The target is a DUF1488 domain-containing protein from Bradyrhizobium.

Target sequence: MALEQACFTSFEYDRMIVRFSMRDGAKVIPCAISTSAMDELEGAGRAASSEREAQFMRLRARVEARAAVKYMAGEFEGVPAGIILRSIDFRKPK

Starting nanobody, numbered sequentially along the chain: EVQLVESGGGLVQTGDSLRLSCAASGSDHEFEVMAWFRQAPGKQRELVARVRKDGSTYYADFAKVRFTISRDTAKQTVYLQMSSLRPEDTAVYYCAVIEDRELYWGQGTQVTVSS

The two are predicted to dock like this:
């Protein structure tokens, strides 16, 4: 579905992020999620670098859902402008 | 529970105008965002327009000249005014809202534009 097709792009060790893309129709939206956010979501400690793609795929539905909300709300950041997810994005608001 | 009901779709001719409405219920608070998406046959769903509770708007490139989104906060209703309709605008149009970091979707209303 649109805004839900999170596609793994790469793991960037130097930045400790996973890059992925989302689609809005034909438009490709650049996205990233911190490895800290993924580890916190799984709750099983720090995943090995070699397992980051598999970890992303296990979390894909939750990552998609949160990225879609930020995209729809217009919460863009980075260069190029896109969606960046961090631990705070998955913690319950108070 | 948030519920969304779209209305206003139908069969129109190229060049016609059409106004879609979506009534939202099930929340005591203003929705953070209300939006319209569309899905044409064989294509992925795409954002048409969204409006935040502060009134700011965003439009996809294909929509920004011909479509206008607006919301009525008192009625919890979002509208899409579509002008100069073209056959490529034929799609199911979906209402969507954000509440509490959750997306909610309507069931969709069909818009068919004949040449």
């Amino acid at each position: 579905m649109a805004l839900e097709q999170a596609c793994f792009t790469s793991f960037e060790y130097d930045r400790m992020i996973v890059r992925f893309s989302m689609r809005d129709g034909a438009k490709v939206i650049p996205c990233a999620i911190s490895t800290s956010a993924m580890d916190e979501l799984e709750g099983a400690g720090r995943a090995a670098s070699s397992e980051r793609e598999a970890q992303f795929m296990r979390l894909r539905a939750r990552v998609e859902a949160r990225a879609a909300v930020k995209y729809m709300a217009g919460e863009f950041e980075g260069v190029p402008a896109g969606i960046i997810l961090r631990s705070i994005d998955f913690r319950k608001p108070k | 529970e948030v519920q969304l009901v779209e209305s206003g779709g139908g069969l129109v001719q190229t060049g016609d105008s059409l106004r879609l409405s979506c009534a939202a219920s099930g929340s005591d608070h203003e929705f953070e965002v209300m939006a319209w998406f569309r899905q044409a046959p064989g294509k992925q769903r795409e954002l048409v327009a969204r409006v935040r509770k502060d009134g700011s708007t965003y439009y996809a490139d294909f929509a920004k000249v011909r479509f206008t989104i607006s919301r009525d906060t008192a009625k919890q209703t979002v509208y899409l005014q579509m002008s100069s309709l073209r056959p490529e605008d034929t799609a199911v149009y979906y209402c969507a809202v954000i509440e509490d970091r959750e997306l909610y979707w309507g069931q969709g209303t069909q818009v068919t534009v004949s040449s």

Every structure and binding effect here comes from computation, and none from measurement.

We begin with Y to V at binder position 58, in CDR2. Checked in silico, it looks like a major downgrade. The tyrosine hydrogen-bonds to the target's K27, whereas valine leaves no reliable model of the complex. Either the lost hydroxyl or the lost ring could be responsible. We keep the starting design.

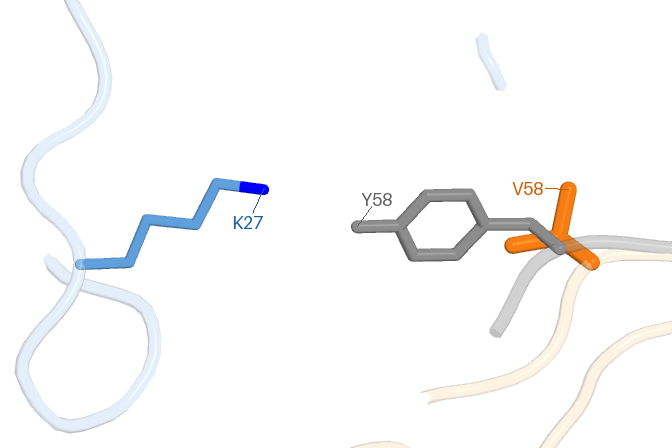
Y to V at position 58 near target K27, with the old side chain gray, the new one orange and target residues blue. Each close-up shows one of several predicted models, with close polar atoms joined by dashes; the text goes by what most predictions agree on, which may be fewer bonds.

Next come R to K at position 52, in CDR2, and V to T at position 97, in CDR3. In the model, they render the binder stickier. Lysine keeps arginine's hydrogen bond to the target's A73 backbone, and position 97 still only grazes target M72. Elsewhere, binder Q44 gains packing against target E4, while contacts with target A73 and G25 drop out. No clear cause emerges, but both edits enter the current lead.

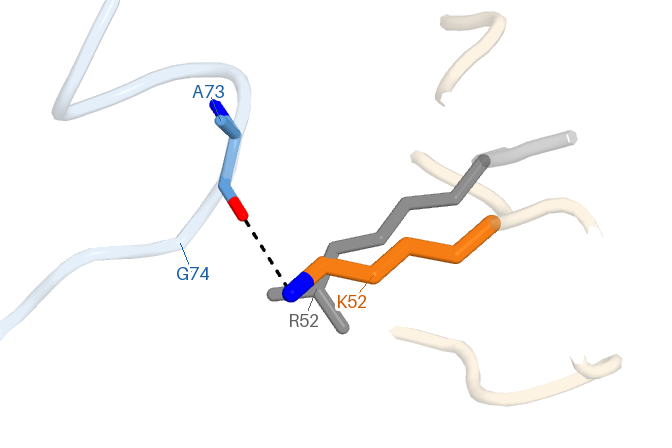
R to K at position 52, with target A73 and G74.

As for Y to W at position 58 with E to L at position 99, the binder is predicted to bind about as well as before. Tryptophan only brushes the target's K27, and position 99 makes no lasting contact either way. Given the valine result, a large aromatic side chain may matter more at 58 than the hydrogen bond. Neither edit is kept.

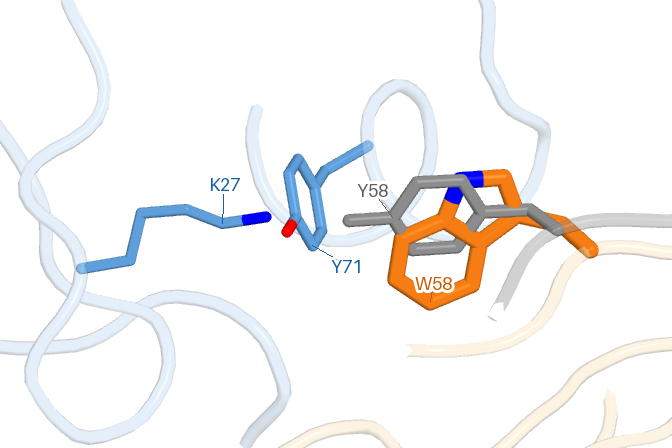
Y to W at position 58, with target K27 and Y71.

In terms of predicted binding, I to P at position 98 with R to K at position 101 makes the binder far inferior to the current lead. Isoleucine rests against target V69, M72 and A73, while proline reaches only M72. Lysine keeps hydrogen bonds to the target backbone at I88 and R91 but loses arginine's bond at D89. Either CDR3 edit could be costly, and both are dropped.

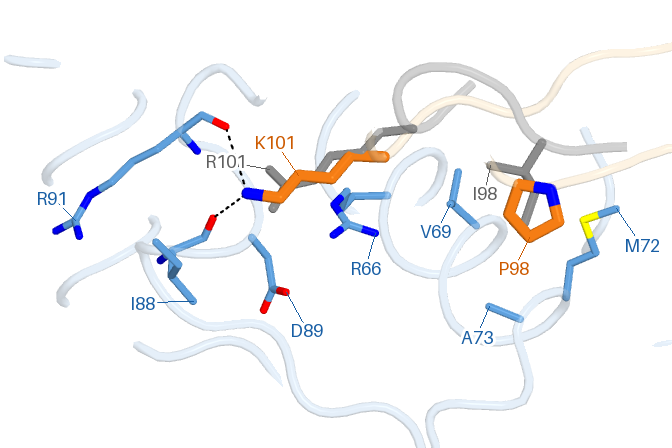
I to P at position 98 and R to K at position 101, with target V69, M72, A73, I88, D89 and R91.

The way I read the prediction, L to F at position 103 is a loss for binding. The ring adds target A2 and V69 to leucine's partners, A68 and M72. However, binder A96 loses target M72, and binder I98 loses target A73. The bulkier group may be displacing its CDR3 neighbours, and we stay with leucine.

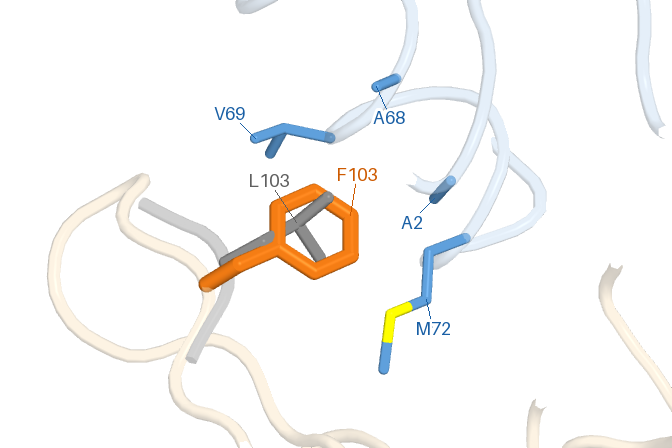
L to F at position 103, with target A2, A68, V69 and M72.

Checked in silico, R to N at position 50 looks like a severe downgrade. This CDR2 arginine hydrogen-bonds to the backbone of target M72, and with asparagine the binder has no dependable placement. Asparagine can donate hydrogen bonds too, but it is probably too short to do the same job. Arginine stays.

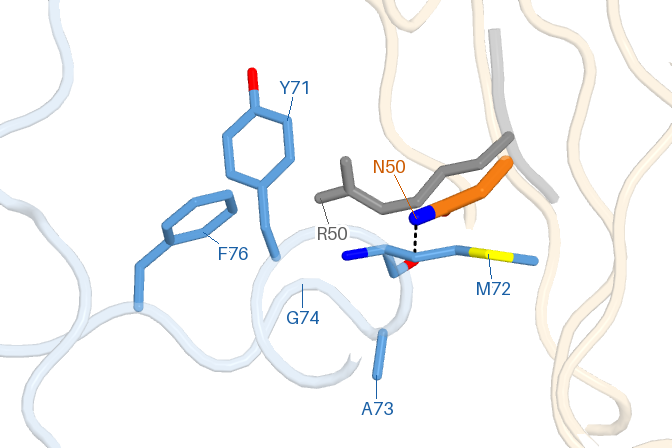
R to N at position 50, with target Y71, M72, A73, G74 and F76.

In the model, R to S at position 101 renders the binder less sticky. Arginine lies against target R66 and P93 and hydrogen-bonds to the backbone of I88, D89 and R91. Serine merely skims target V69. It removes a positive charge from beside R66, but that apparently cannot repay the lost network, so the current lead stands.

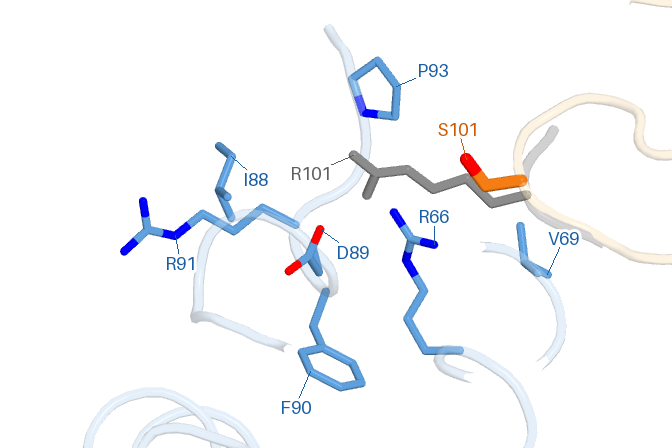
R to S at position 101, with target R66, V69, I88, D89, R91 and P93.

As for A to R at position 35, in CDR1, the binder is expected to bind far worse. Alanine's methyl group sits against the target's M72, and arginine yields no trustworthy complex. I infer that this snug, nonpolar spot has no room for a long, charged side chain. The edit is discarded.

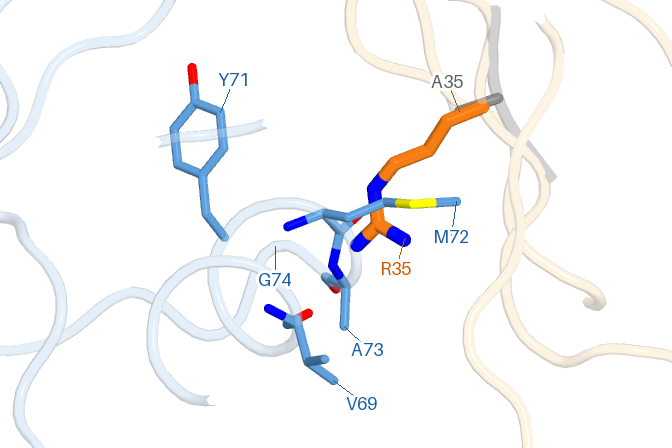
A to R at position 35, laid onto the earlier design's pose, with target V69, Y71, M72 and A73.

In terms of computed binding, M to Y at position 34 with R to Y at position 50 leaves the binder well below the current lead. The CDR1 methionine hardly meets target M72, while the arginine bonds to its backbone. With two tyrosines, the binding geometry is uncertain. Losing arginine is a plausible cause, given the asparagine result, though position 34 may contribute. Neither edit stays.

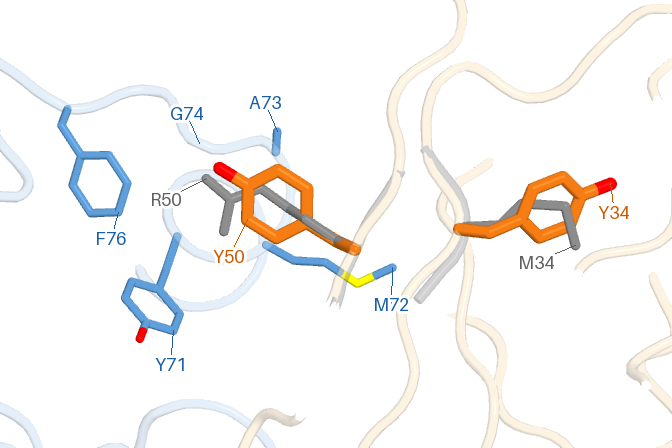
M to Y at position 34 and R to Y at position 50, laid onto the earlier design's pose, near target M72, A73 and G74.

The way I see it, I to F at position 98 with E to S at position 102 is a heavy predicted loss. Isoleucine covers target V69, M72 and A73, and glutamate just grazes V69. The variant cannot be placed with confidence. A rigid ring may fit poorly against this helix, but the paired edits obscure the cause, and we leave both behind.

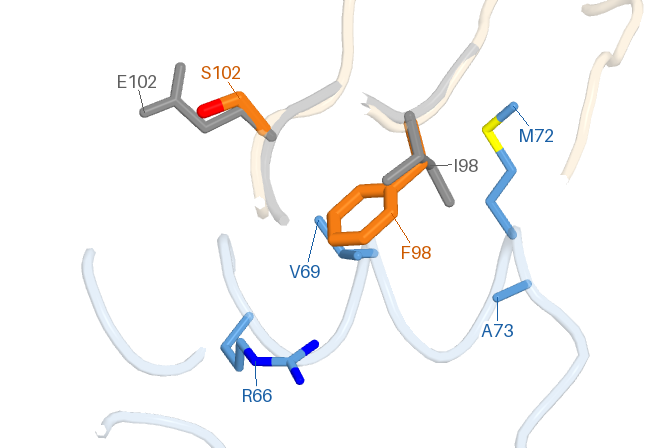
I to F at position 98 and E to S at position 102, laid onto the earlier design's pose, with target R66, V69, M72 and A73.

Checked in silico, L to I at position 103 looks like an upgrade. Isoleucine keeps target A68 and M72 and adds V69, while binder R50 gains packing against target A73. Moving the branch point seems to improve the fit without phenylalanine's bulk. This becomes the current lead.

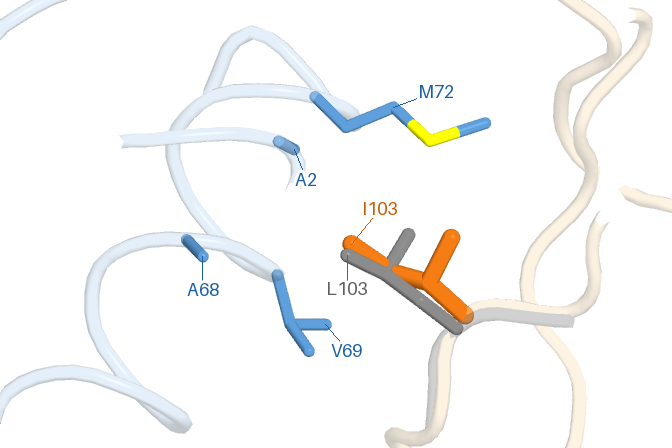
L to I at position 103, with target A2, A68, V69 and M72.

In the model, A to L at position 96 with T to L at position 97 renders the binder much less sticky. Position 96 still presses on target M72, while 97 loses its faint touch there. Binder A35 also loses M72, and framework residues F37 and L47 lose their contacts with target A2 and D24. The added bulk may be wedging the surfaces apart, and neither edit is kept.

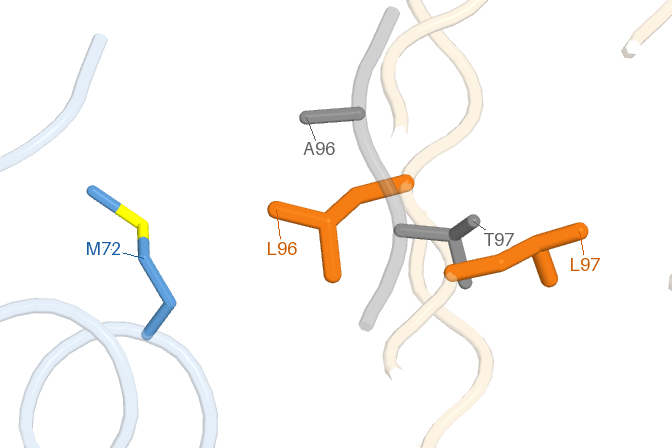
A to L at position 96 and T to L at position 97, with target M72.

As for E to D at position 32 with I to E at position 103, the binder is predicted to bind better. Position 32, in CDR1, has no stable contact before or after. Glutamate 103 trades target A68 and V69 for M1 and A2, retains M72, and hydrogen-bonds to the A2 backbone. Binder R45 also regains a backbone bond with target G25, though binder A35 loses M72. A carboxylate plausibly suits the exposed backbone at the target's N-terminus, but the edits are not tested separately. Both join the current lead.

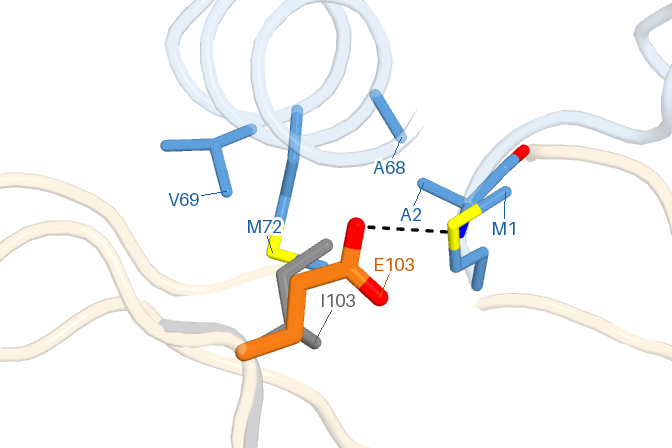
I to E at position 103, with target M1, A2, A68, V69 and M72.

In terms of predicted binding, R to V at position 50 with R to N at position 101 makes the binder far inferior. R50 by now lies against target G74 and F76, whereas valine only skims M72. Asparagine loses all of R101's hydrogen bonds to the target backbone, and binder Y58 loses its bond to target K27. Both replacements probably lack the reach, so the arginines remain.

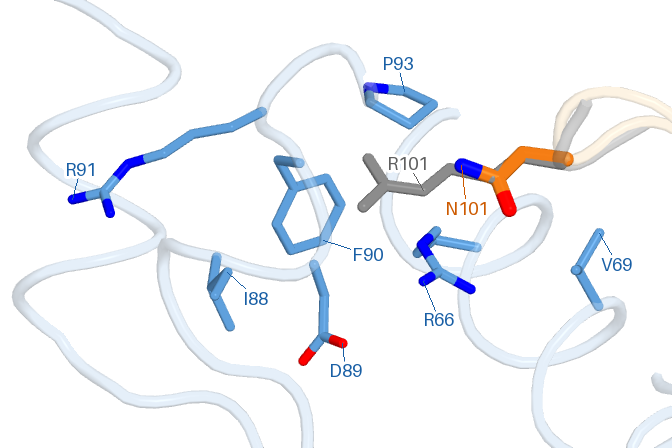
R to N at position 101, with target R66, I88, D89, R91 and P93.

The way I read the model, K to T at position 52 is a large loss for binding. In the current lead, lysine only brushes target A73 and G74. Threonine makes no lasting contact, and binder Q44 loses its packing against target E4. These small changes do not explain so large a drop, though length or positive charge may matter. We keep lysine.

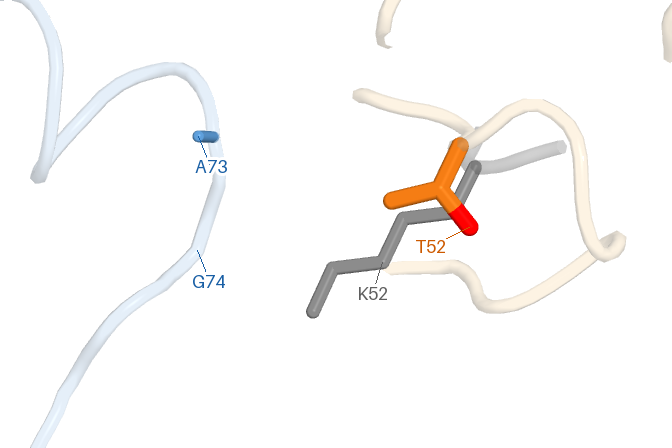
K to T at position 52, with target A73 and G74.

Checked in silico, A to L at position 96 with T to D at position 97 looks like a steep downgrade. Alanine nestles against target M72 and threonine grazes it, but the variant has no credible bound arrangement. Both steps with leucine at 96 fare badly, which suggests crowding, although position 97 changes each time. Both edits are dropped.

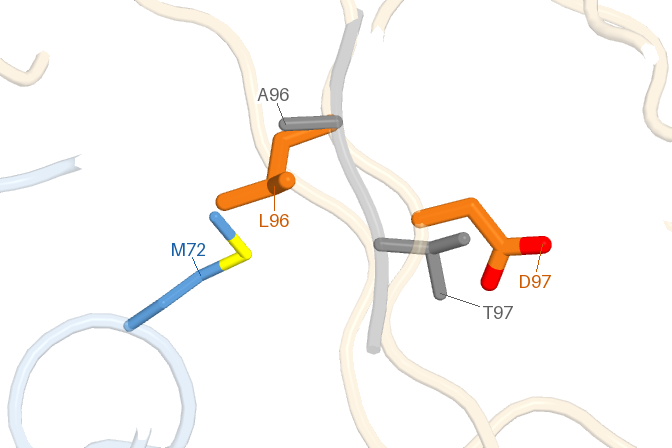
A to L at position 96 and T to D at position 97, laid onto the earlier design's pose, with target M72.

The best design overall carries E to D at position 32, R to K at 52, V to T at 97 and L to E at 103. It is predicted to bind far better than the start, with a confidently modelled interface.

Final sequence: EVQLVESGGGLVQTGDSLRLSCAASGSDHEFDVMAWFRQAPGKQRELVARVKKDGSTYYADFAKVRFTISRDTAKQTVYLQMSSLRPEDTAVYYCATIEDREEYWGQGTQVTVSS

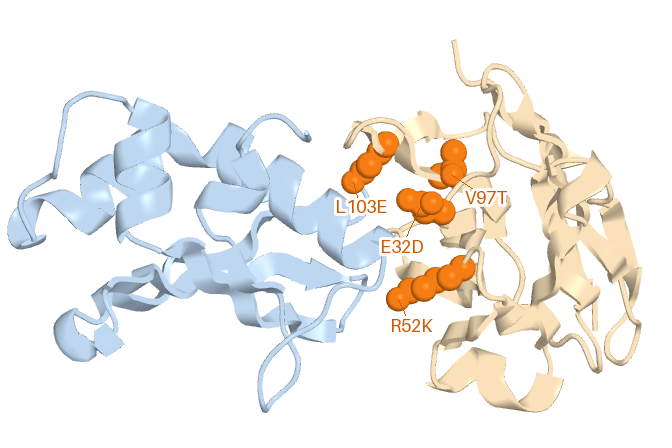
The final complex, with the target pale blue, the binder pale orange and the side chains that differ from the start as orange spheres.

So what does this target want? The predictions favor a close fit around its helical M72, supplied by binder F37, A96, I98, E103 and W105. They favor small side chains at binder positions 35 and 96, and isoleucine at 98. At 103, isoleucine beats leucine, and glutamate reaching the target's N-terminus does best, at least alongside D32.

Around that core, they favor arginine at binder position 50, lysine or arginine at 52, and an aromatic residue at 58, near target K27. Arginine at 101 supplies backbone hydrogen bonds to target I88, D89 and R91, despite the like charge of R66. The binder's framework Q44, R45 and L47 add bonds to target E4, G25 and D24. What the predictions advise against is extra bulk beside the target's M72, and shortening the long side chains that reach the surface around it.